The target was a PurE domain-containing protein from Bacteroidota.

Target sequence: MSQVAIIMGSKSDFNIMKEAIDVLESFGVKLKYDIVSAHRTPKKMIEYATNAEKNGIKVIIAGAGGAAHLPGMVASITSLPVMEYLLNLETQLMAGIQFYQSFKCLEEFL

Starting minibinder: MSEQKLILLIMKASAAIMSAPFGNGRINLNIPPDGGPLSREDLLKIRKEFREFFKEQRKQILKIKDPKERKRQLKHLREHEEFSEKVFQKMLDS

Here is the predicted structure of the unmutated complex.
């Protein structure tokens, strides 16, 4: 049963997100990943966020390149911790990592 | 897998993503695949490795020529570093 859900808004995000997937899989972490666009597939995004906890997911990692608001929208739907990987595809630089759930929710996870 | 190990693996994955554009700064994270919680000694060693990672990433970010992008990246690095320290403080205090 997958413990980590990794989502991203487009295929162009995948090459950067692949590093995270490879690390987690190398340690035997059960994960799943998918392309979920809040803009193009909002119904899929809502379904994904709504069902994650009952499907055994403990953390959602969302990669967002460009103008994506995917992590914030997912965080508004689920009570799970949501981590945003901010991706700047034009500069080829990682923009940062941000947590969209309250510190209180993350403390309960720990 | 324990939630402690899962969080540390997610933090390692985050570091890998942050270091990819620079081609350096890999974290040597020795997490046992099975078993119980990490010892205090293990946690201190892992925290030291994350601290070294953040130092190296700061050096790379300071080389960014665009002052706006440099400031943005320093802010995100500080937020990641603060999160990391809170995680380790929580784990070491338990």
């Amino acid at each position: 049963m997958s413990q980590v859900a990794i989502i991203m808004g487009s295929k162009s995000d995948f090459n950067i997100m692949k590093e995270a997937i490879d690390v987690l899989e190398s340690f035997g972490v059960k994960l799943k990943y998918d392309i979920v666009s809040a803009h193009r597939t909002p119904k899929k995004m809502i379904e994904y966020a709504t069902n994650a906890e009952k499907n055994g997911i403990k953390v959602i990692i969302a990669g967002a390149g460009g103008a994506a608001h995917l992590p914030g929208m997912v965080a508004s739907i689920t009570s799970l911790p949501v981590m945003e990987y901010l991706l700047n595809l034009e500069t080829q630089l990682m923009a940062g990592i941000q947590f969209y759930q309250s510190f209180k929710c993350l403390e309960e996870f720990l | 897998m324990s939630e402690q190990k899962l969080i540390l693996l997610i933090m390692k994955a985050s570091a890998a993503i942050m270091s990819a554009p620079f081609g350096n700064g890999r974290i040597n994270l020795n997490i046992p695949p099975d078993g119980g919680p990490l010892s205090r000694e293990d946690l201190l060693k892992i925290r030291k490795e994350f601290r070294e990672f953040f130092k190296e990433q700061r050096k790379q970010i300071l080389k960014i020529k665009d002052p706006k992008e440099r400031k943005r990246q320093l802010k995100h690095l500080r937020e990641h570093e603060e999160f990391s320290e809170k995680v380790f403080q929580k784990m070491l205090d338990s």

All structures were computed rather than measured, as was every verdict on whether an edit strengthened binding, weakened it or left it alone.

The first step made two edits in the binder's helix 1, A13N and S14F, and gave a far poorer predicted binder than the start. Binder A13 had rested against target A20, V23 and L24, while S14 had hydrogen-bonded to target Y85. The variant could not be placed reliably. A polar amide among hydrophobic residues and a bulky ring unable to keep that bond were both plausible causes. The start remained the reference, meaning the best design so far, on which each step was built and judged.

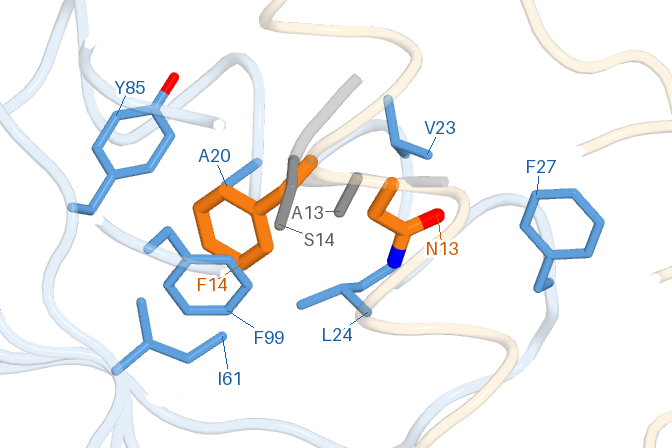
S14F and A13N near target A20, V23, L24 and Y85, with old side chains gray, new ones orange and target residues blue. These views use one predicted model apiece and draw its polar contacts as dashes; some don't hold up in repeat predictions, and the text doesn't count them.

Next came S14E, alone, which was predicted to strengthen binding. The glutamate lay against target Y85 and I97, as serine had, but lacked the hydrogen bond to Y85. Its longer side chain may have filled the space better, though the contacts offered no clear explanation. This design became the reference.

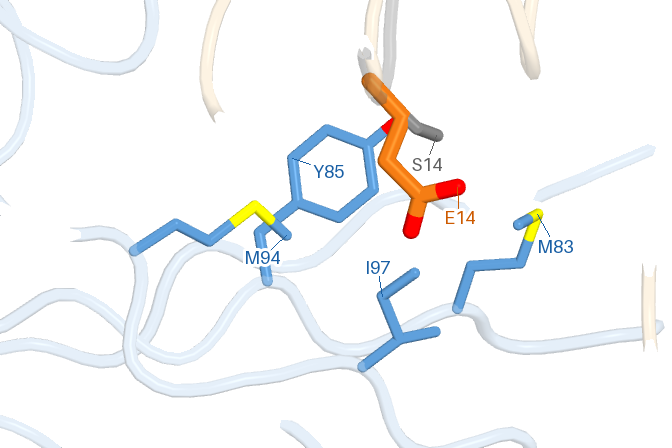
S14E beside target M83, Y85, M94 and I97.

I7L and I10L, both in helix 1, together made a better predicted binder. Binder position 7 kept its partners, target F109 and L110. Position 10 held on to target V59 and M83, left I61, and reached L24 and F109. Further along, binder E14 formed a hydrogen bond to target Y85 and touched F99, while binder A16 met target E19. Leucine branches farther from the backbone than isoleucine and suits helices well, so it may have seated this one more comfortably. Both edits were carried forward.

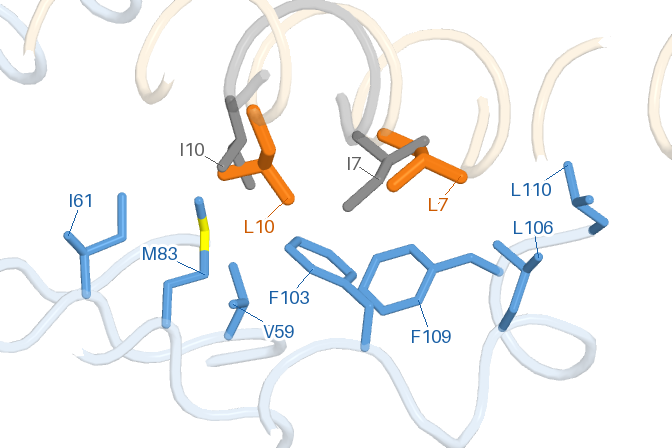
I10L and I7L among target V59, I61, M83, F109 and L110.

The pairing of A13V with F22V, again in helix 1, was predicted to weaken binding greatly. Each valine kept the old partners: target A20, V23 and L24 at position 13, and target L93 at position 22. Yet the binder shifted, its I17 leaving target M94 and its M18 leaving target I97. Valine's extra bulk at 13 may have propped the helix away, although the loss of the ring at 22 could also have mattered. Neither edit was kept.

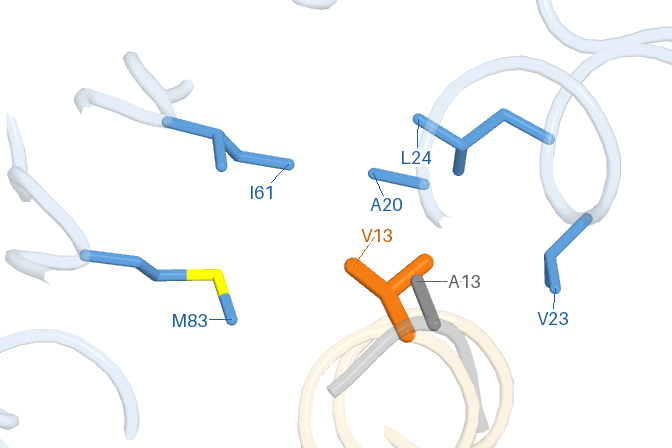
A13V with target A20, V23 and L24.

In helix 3, F83I left predicted binding about the same. The phenylalanine had covered target F99, Y100, F103 and L106, whereas isoleucine reached only F99 and F103. Broad coverage of this aromatic patch from position 83 therefore seemed dispensable. The reference stayed as it was.

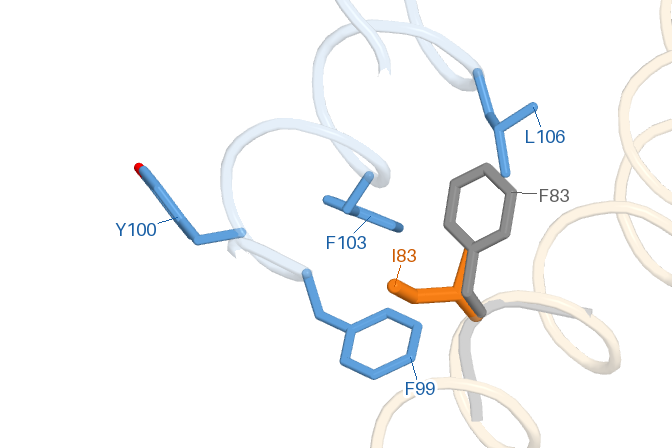
F83I facing target F99, Y100, F103 and L106.

Back in helix 1, I17W produced a much poorer predicted binder. Isoleucine had fitted among target M17, A20, Y85 and M94. Tryptophan kept A20 and Y85 but otherwise spread toward target V23, L24 and F99. The binder moved, and its A13 lost target A20 and V23. The large indole had probably intruded on space that its neighbours needed, and the edit was dropped.

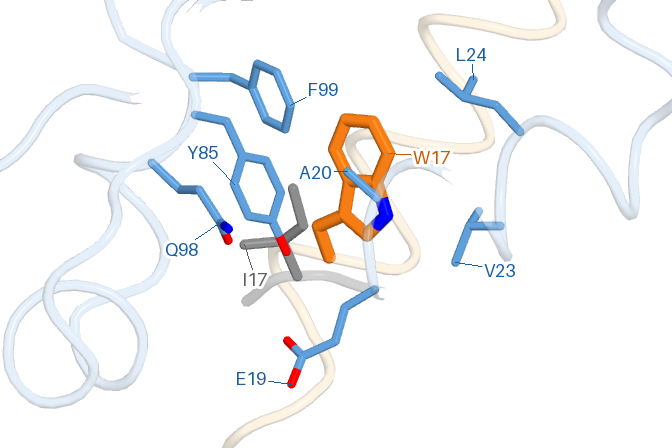
I17W among target A20, V23, L24, Y85 and F99.

The following step combined A20N in helix 1 with F83M in helix 3 and was predicted to weaken binding. Binder A20 had touched target E19; asparagine added a hydrogen bond to it and a contact with target I16. Methionine retained only target F103 from the aromatic patch, while binder I17 and M18 lost target M94 and I97, respectively. The new hydrogen bond apparently did not make up for the lost packing, and both edits were set aside.

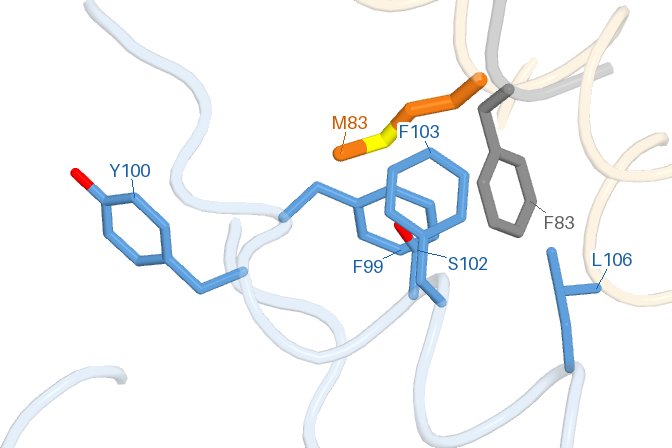
F83M near target F99, Y100, F103 and L106.

With E69K and E79R, two charge reversals in helix 3, the design was a far poorer predicted binder. Binder E69 had leaned on target L93, and E79 on target Y100. Their replacements only grazed target E90 and Q98, respectively, and binder E14 lost its hydrogen bond to target Y85. Either the altered charge or the lost contacts could have been responsible. The reference kept both glutamates.

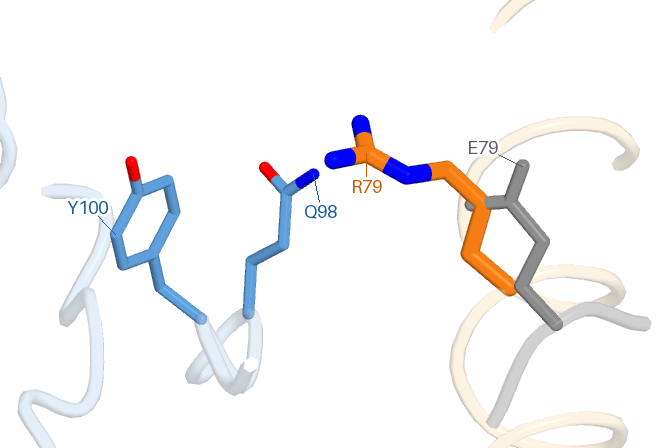
E79R with target Q98 and Y100.

Then came E3Y in helix 1 and H80Y in helix 3, which were predicted to weaken binding sharply. Binder position 3 traded target F109 for K58. Position 80, previously without a steady partner, met target Y100 and F103. Meanwhile the binder changed position, separating its L7 from target F109 and its K12 from target V23. Accommodating the new rings seemed to cost helix 1 some established contacts, and neither was retained.

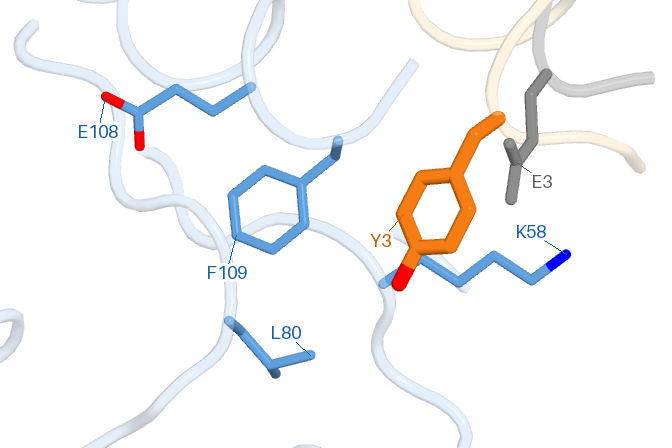
E3Y near target K58, E108 and F109.

Shortening two helix 1 side chains, through L9V and E14D, yielded a better predicted binder. Valine kept leucine's contact with target F27 and added L24. Aspartate preserved the hydrogen bond to target Y85, while its packing moved from Y85 and F99 to F103. In helix 3, binder K86 gained a salt bridge with target E107. The shorter side chains may have allowed a snugger fit, although some contacts were lost and neither edit could be credited alone. Both entered the reference.

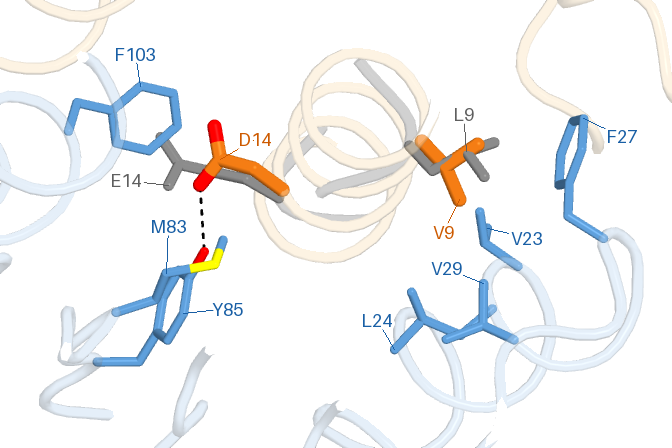
E14D and L9V with target L24, F27, Y85 and F103.

Predicted binding was essentially unchanged by F83Y and K86M in helix 3. Binder position 83 exchanged target F103 and E107 for F99. Methionine, being uncharged, gave up the salt bridge to target E107 and found no lasting partner. That suggested the bridge was not essential, unless the tyrosine compensated for it. The reference stood.

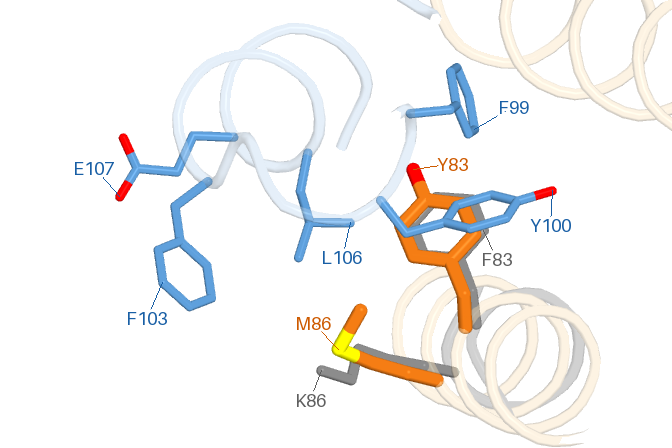
F83Y and K86M beside target F99, F103 and E107.

L6N in helix 1, together with K90L in helix 3, made a much poorer predicted binder. Binder L6 had nestled against target V29 and F109, and K90 against target L110. No dependable arrangement emerged for the variant, so its contacts were unknown. Placing a polar amide in a hydrophobic patch was a likely cost, but an effect of K90L could not be excluded. Both were discarded.

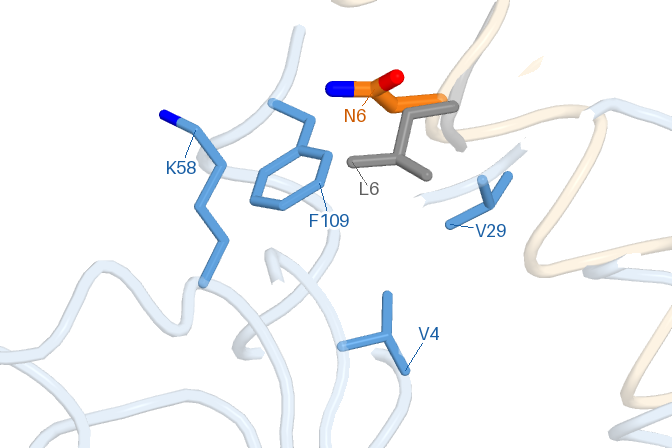
L6N, laid onto the earlier design's pose, near target V4, V29, K58 and F109.

Another step in helix 1 introduced A13K and D14F, and it was predicted to weaken binding severely. Alanine had sat close against target A20 and V23, and aspartate had hydrogen-bonded to target Y85 and touched F103. The modelled complex was too uncertain to read. As in the first step, position 13 had grown larger and more polar while position 14 lost its ability to hydrogen-bond, and either might have sufficed. The reference was unchanged.

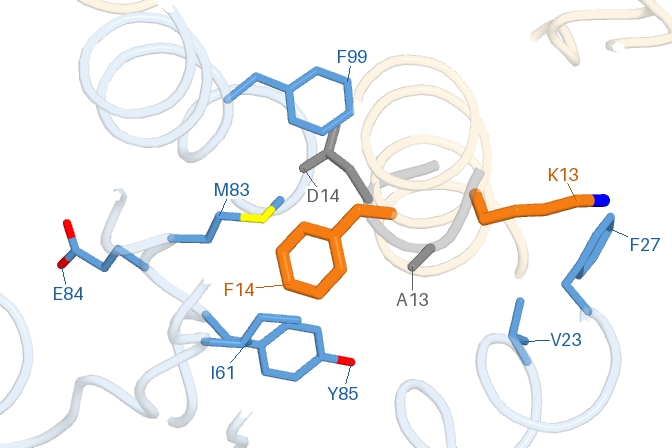
D14F and A13K among target V23, F27, M83 and Y85.

E3Y in helix 1, this time with the loop edit I64M, gave a far poorer predicted binder. Where glutamate had touched target F109, tyrosine contacted L106, F109 and L110 and hydrogen-bonded to the backbone of L106. Binder position 64 went from no regular partner to brushing target L93. But the binder was displaced, its L6 losing target V29 and its V9 losing target L24. Both designs containing E3Y had now shifted, which cast suspicion on the tyrosine without isolating it. The pair was not kept.

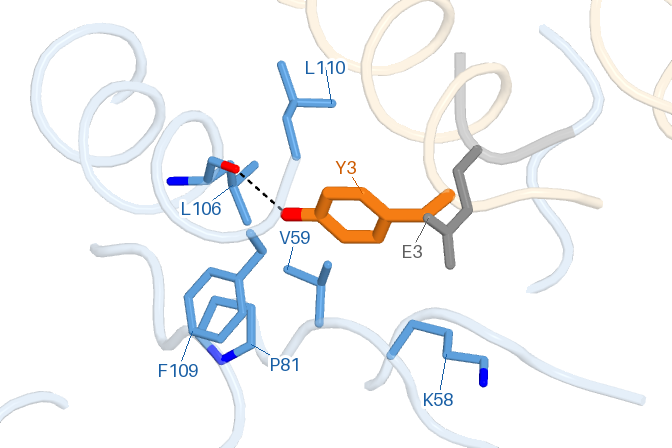
E3Y with target L106, F109 and L110.

After H80K and F83G in helix 3, the design was about as good a predicted binder as the reference. Lysine lay along target F99 and F103, just as histidine had. Glycine lost phenylalanine's contacts with target F103 and E107, and the salt bridge from binder K86 to target E107 disappeared. Removing a whole ring with so little effect again suggested that position 83 contributed little. The edits were not adopted.

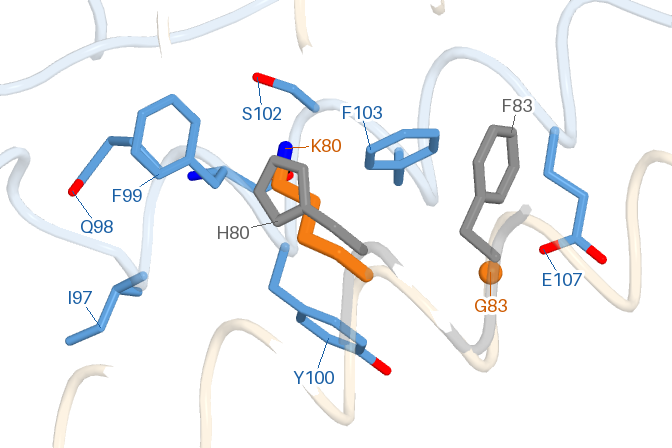
H80K and F83G facing target F99, F103 and E107.

The loop edit I31K, combined with K86R in helix 3, was predicted to weaken binding. Binder I31 had pressed against target F27, whereas lysine only skimmed S26 and F27. Arginine maintained the salt bridge to target E107, and binder K12 lost target V23. Since the bridge survived, reduced hydrophobic cover over target F27 seemed the likelier cause. The reference kept I31 and K86.

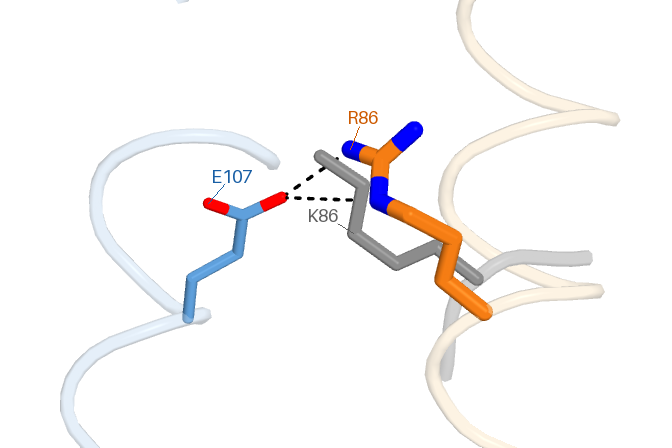
K86R beside target E107.

A13Q in helix 1 and E69K in helix 3 resulted in a much poorer predicted binder. Binder A13 had been tucked against target A20 and V23, while E69 had made only glancing contact with target M94. The variant had no trustworthy placement. Crowding by glutamine would fit the other results at position 13, but E69K had also appeared in an earlier, far poorer design, so the cause stayed unresolved. Neither edit was carried forward.

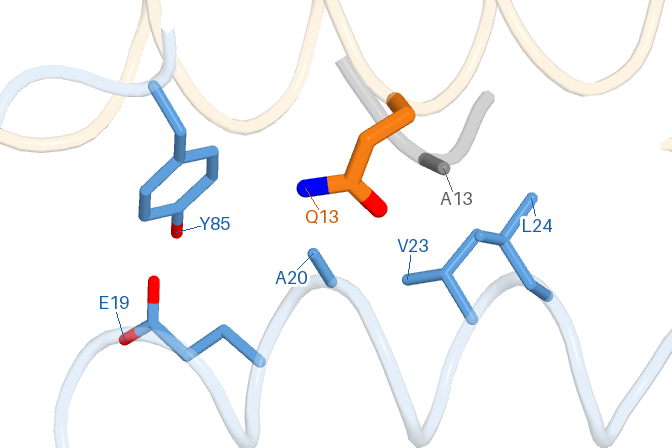
A13Q near target E19, A20, V23, L24 and Y85.

The best design overall was thus the reference established by L9V and E14D. It differed from the start by I7L, L9V, I10L and S14D, all in helix 1, and was a far better predicted binder, with a confidently modelled interface.

Final sequence: MSEQKLLLVLMKADAAIMSAPFGNGRINLNIPPDGGPLSREDLLKIRKEFREFFKEQRKQILKIKDPKERKRQLKHLREHEEFSEKVFQKMLDS

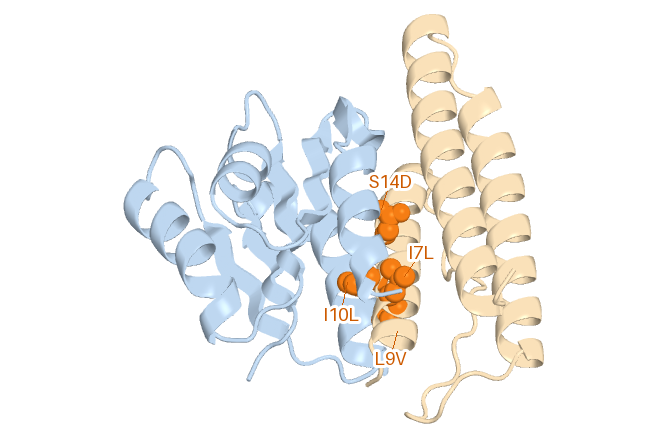
The whole final complex, with the target pale blue, the binder pale orange and side chains that differ from the start as orange spheres.

So what did this target want? The predictions favored a closely fitting helix 1 with medium-sized hydrophobic side chains: binder L6, L7, V9 and L10 against target L24, F27, V29, V59, M83, L106, F109 and L110. Further along, they favored a small alanine at binder position 13 against target A20 and V23, and isoleucine at 17 against target A20 and Y85. Position 14 did best with an acidic residue, ultimately an aspartate hydrogen-bonded to target Y85. A hydrophobic loop residue at binder position 31 appeared useful over target F27. In helix 3, positions 80, 83 and 86 tolerated several replacements, though none improved the design.

The predictions argued most directly against tryptophan at binder position 17. On the less certain evidence of paired edits, they also disfavored larger residues at 13, phenylalanine at 14, tyrosine at 3, polar replacements at 6 and 31, and positive charges at 69 and 79. New local contacts did not improve predicted binding when helix 1 was moved out of its seat.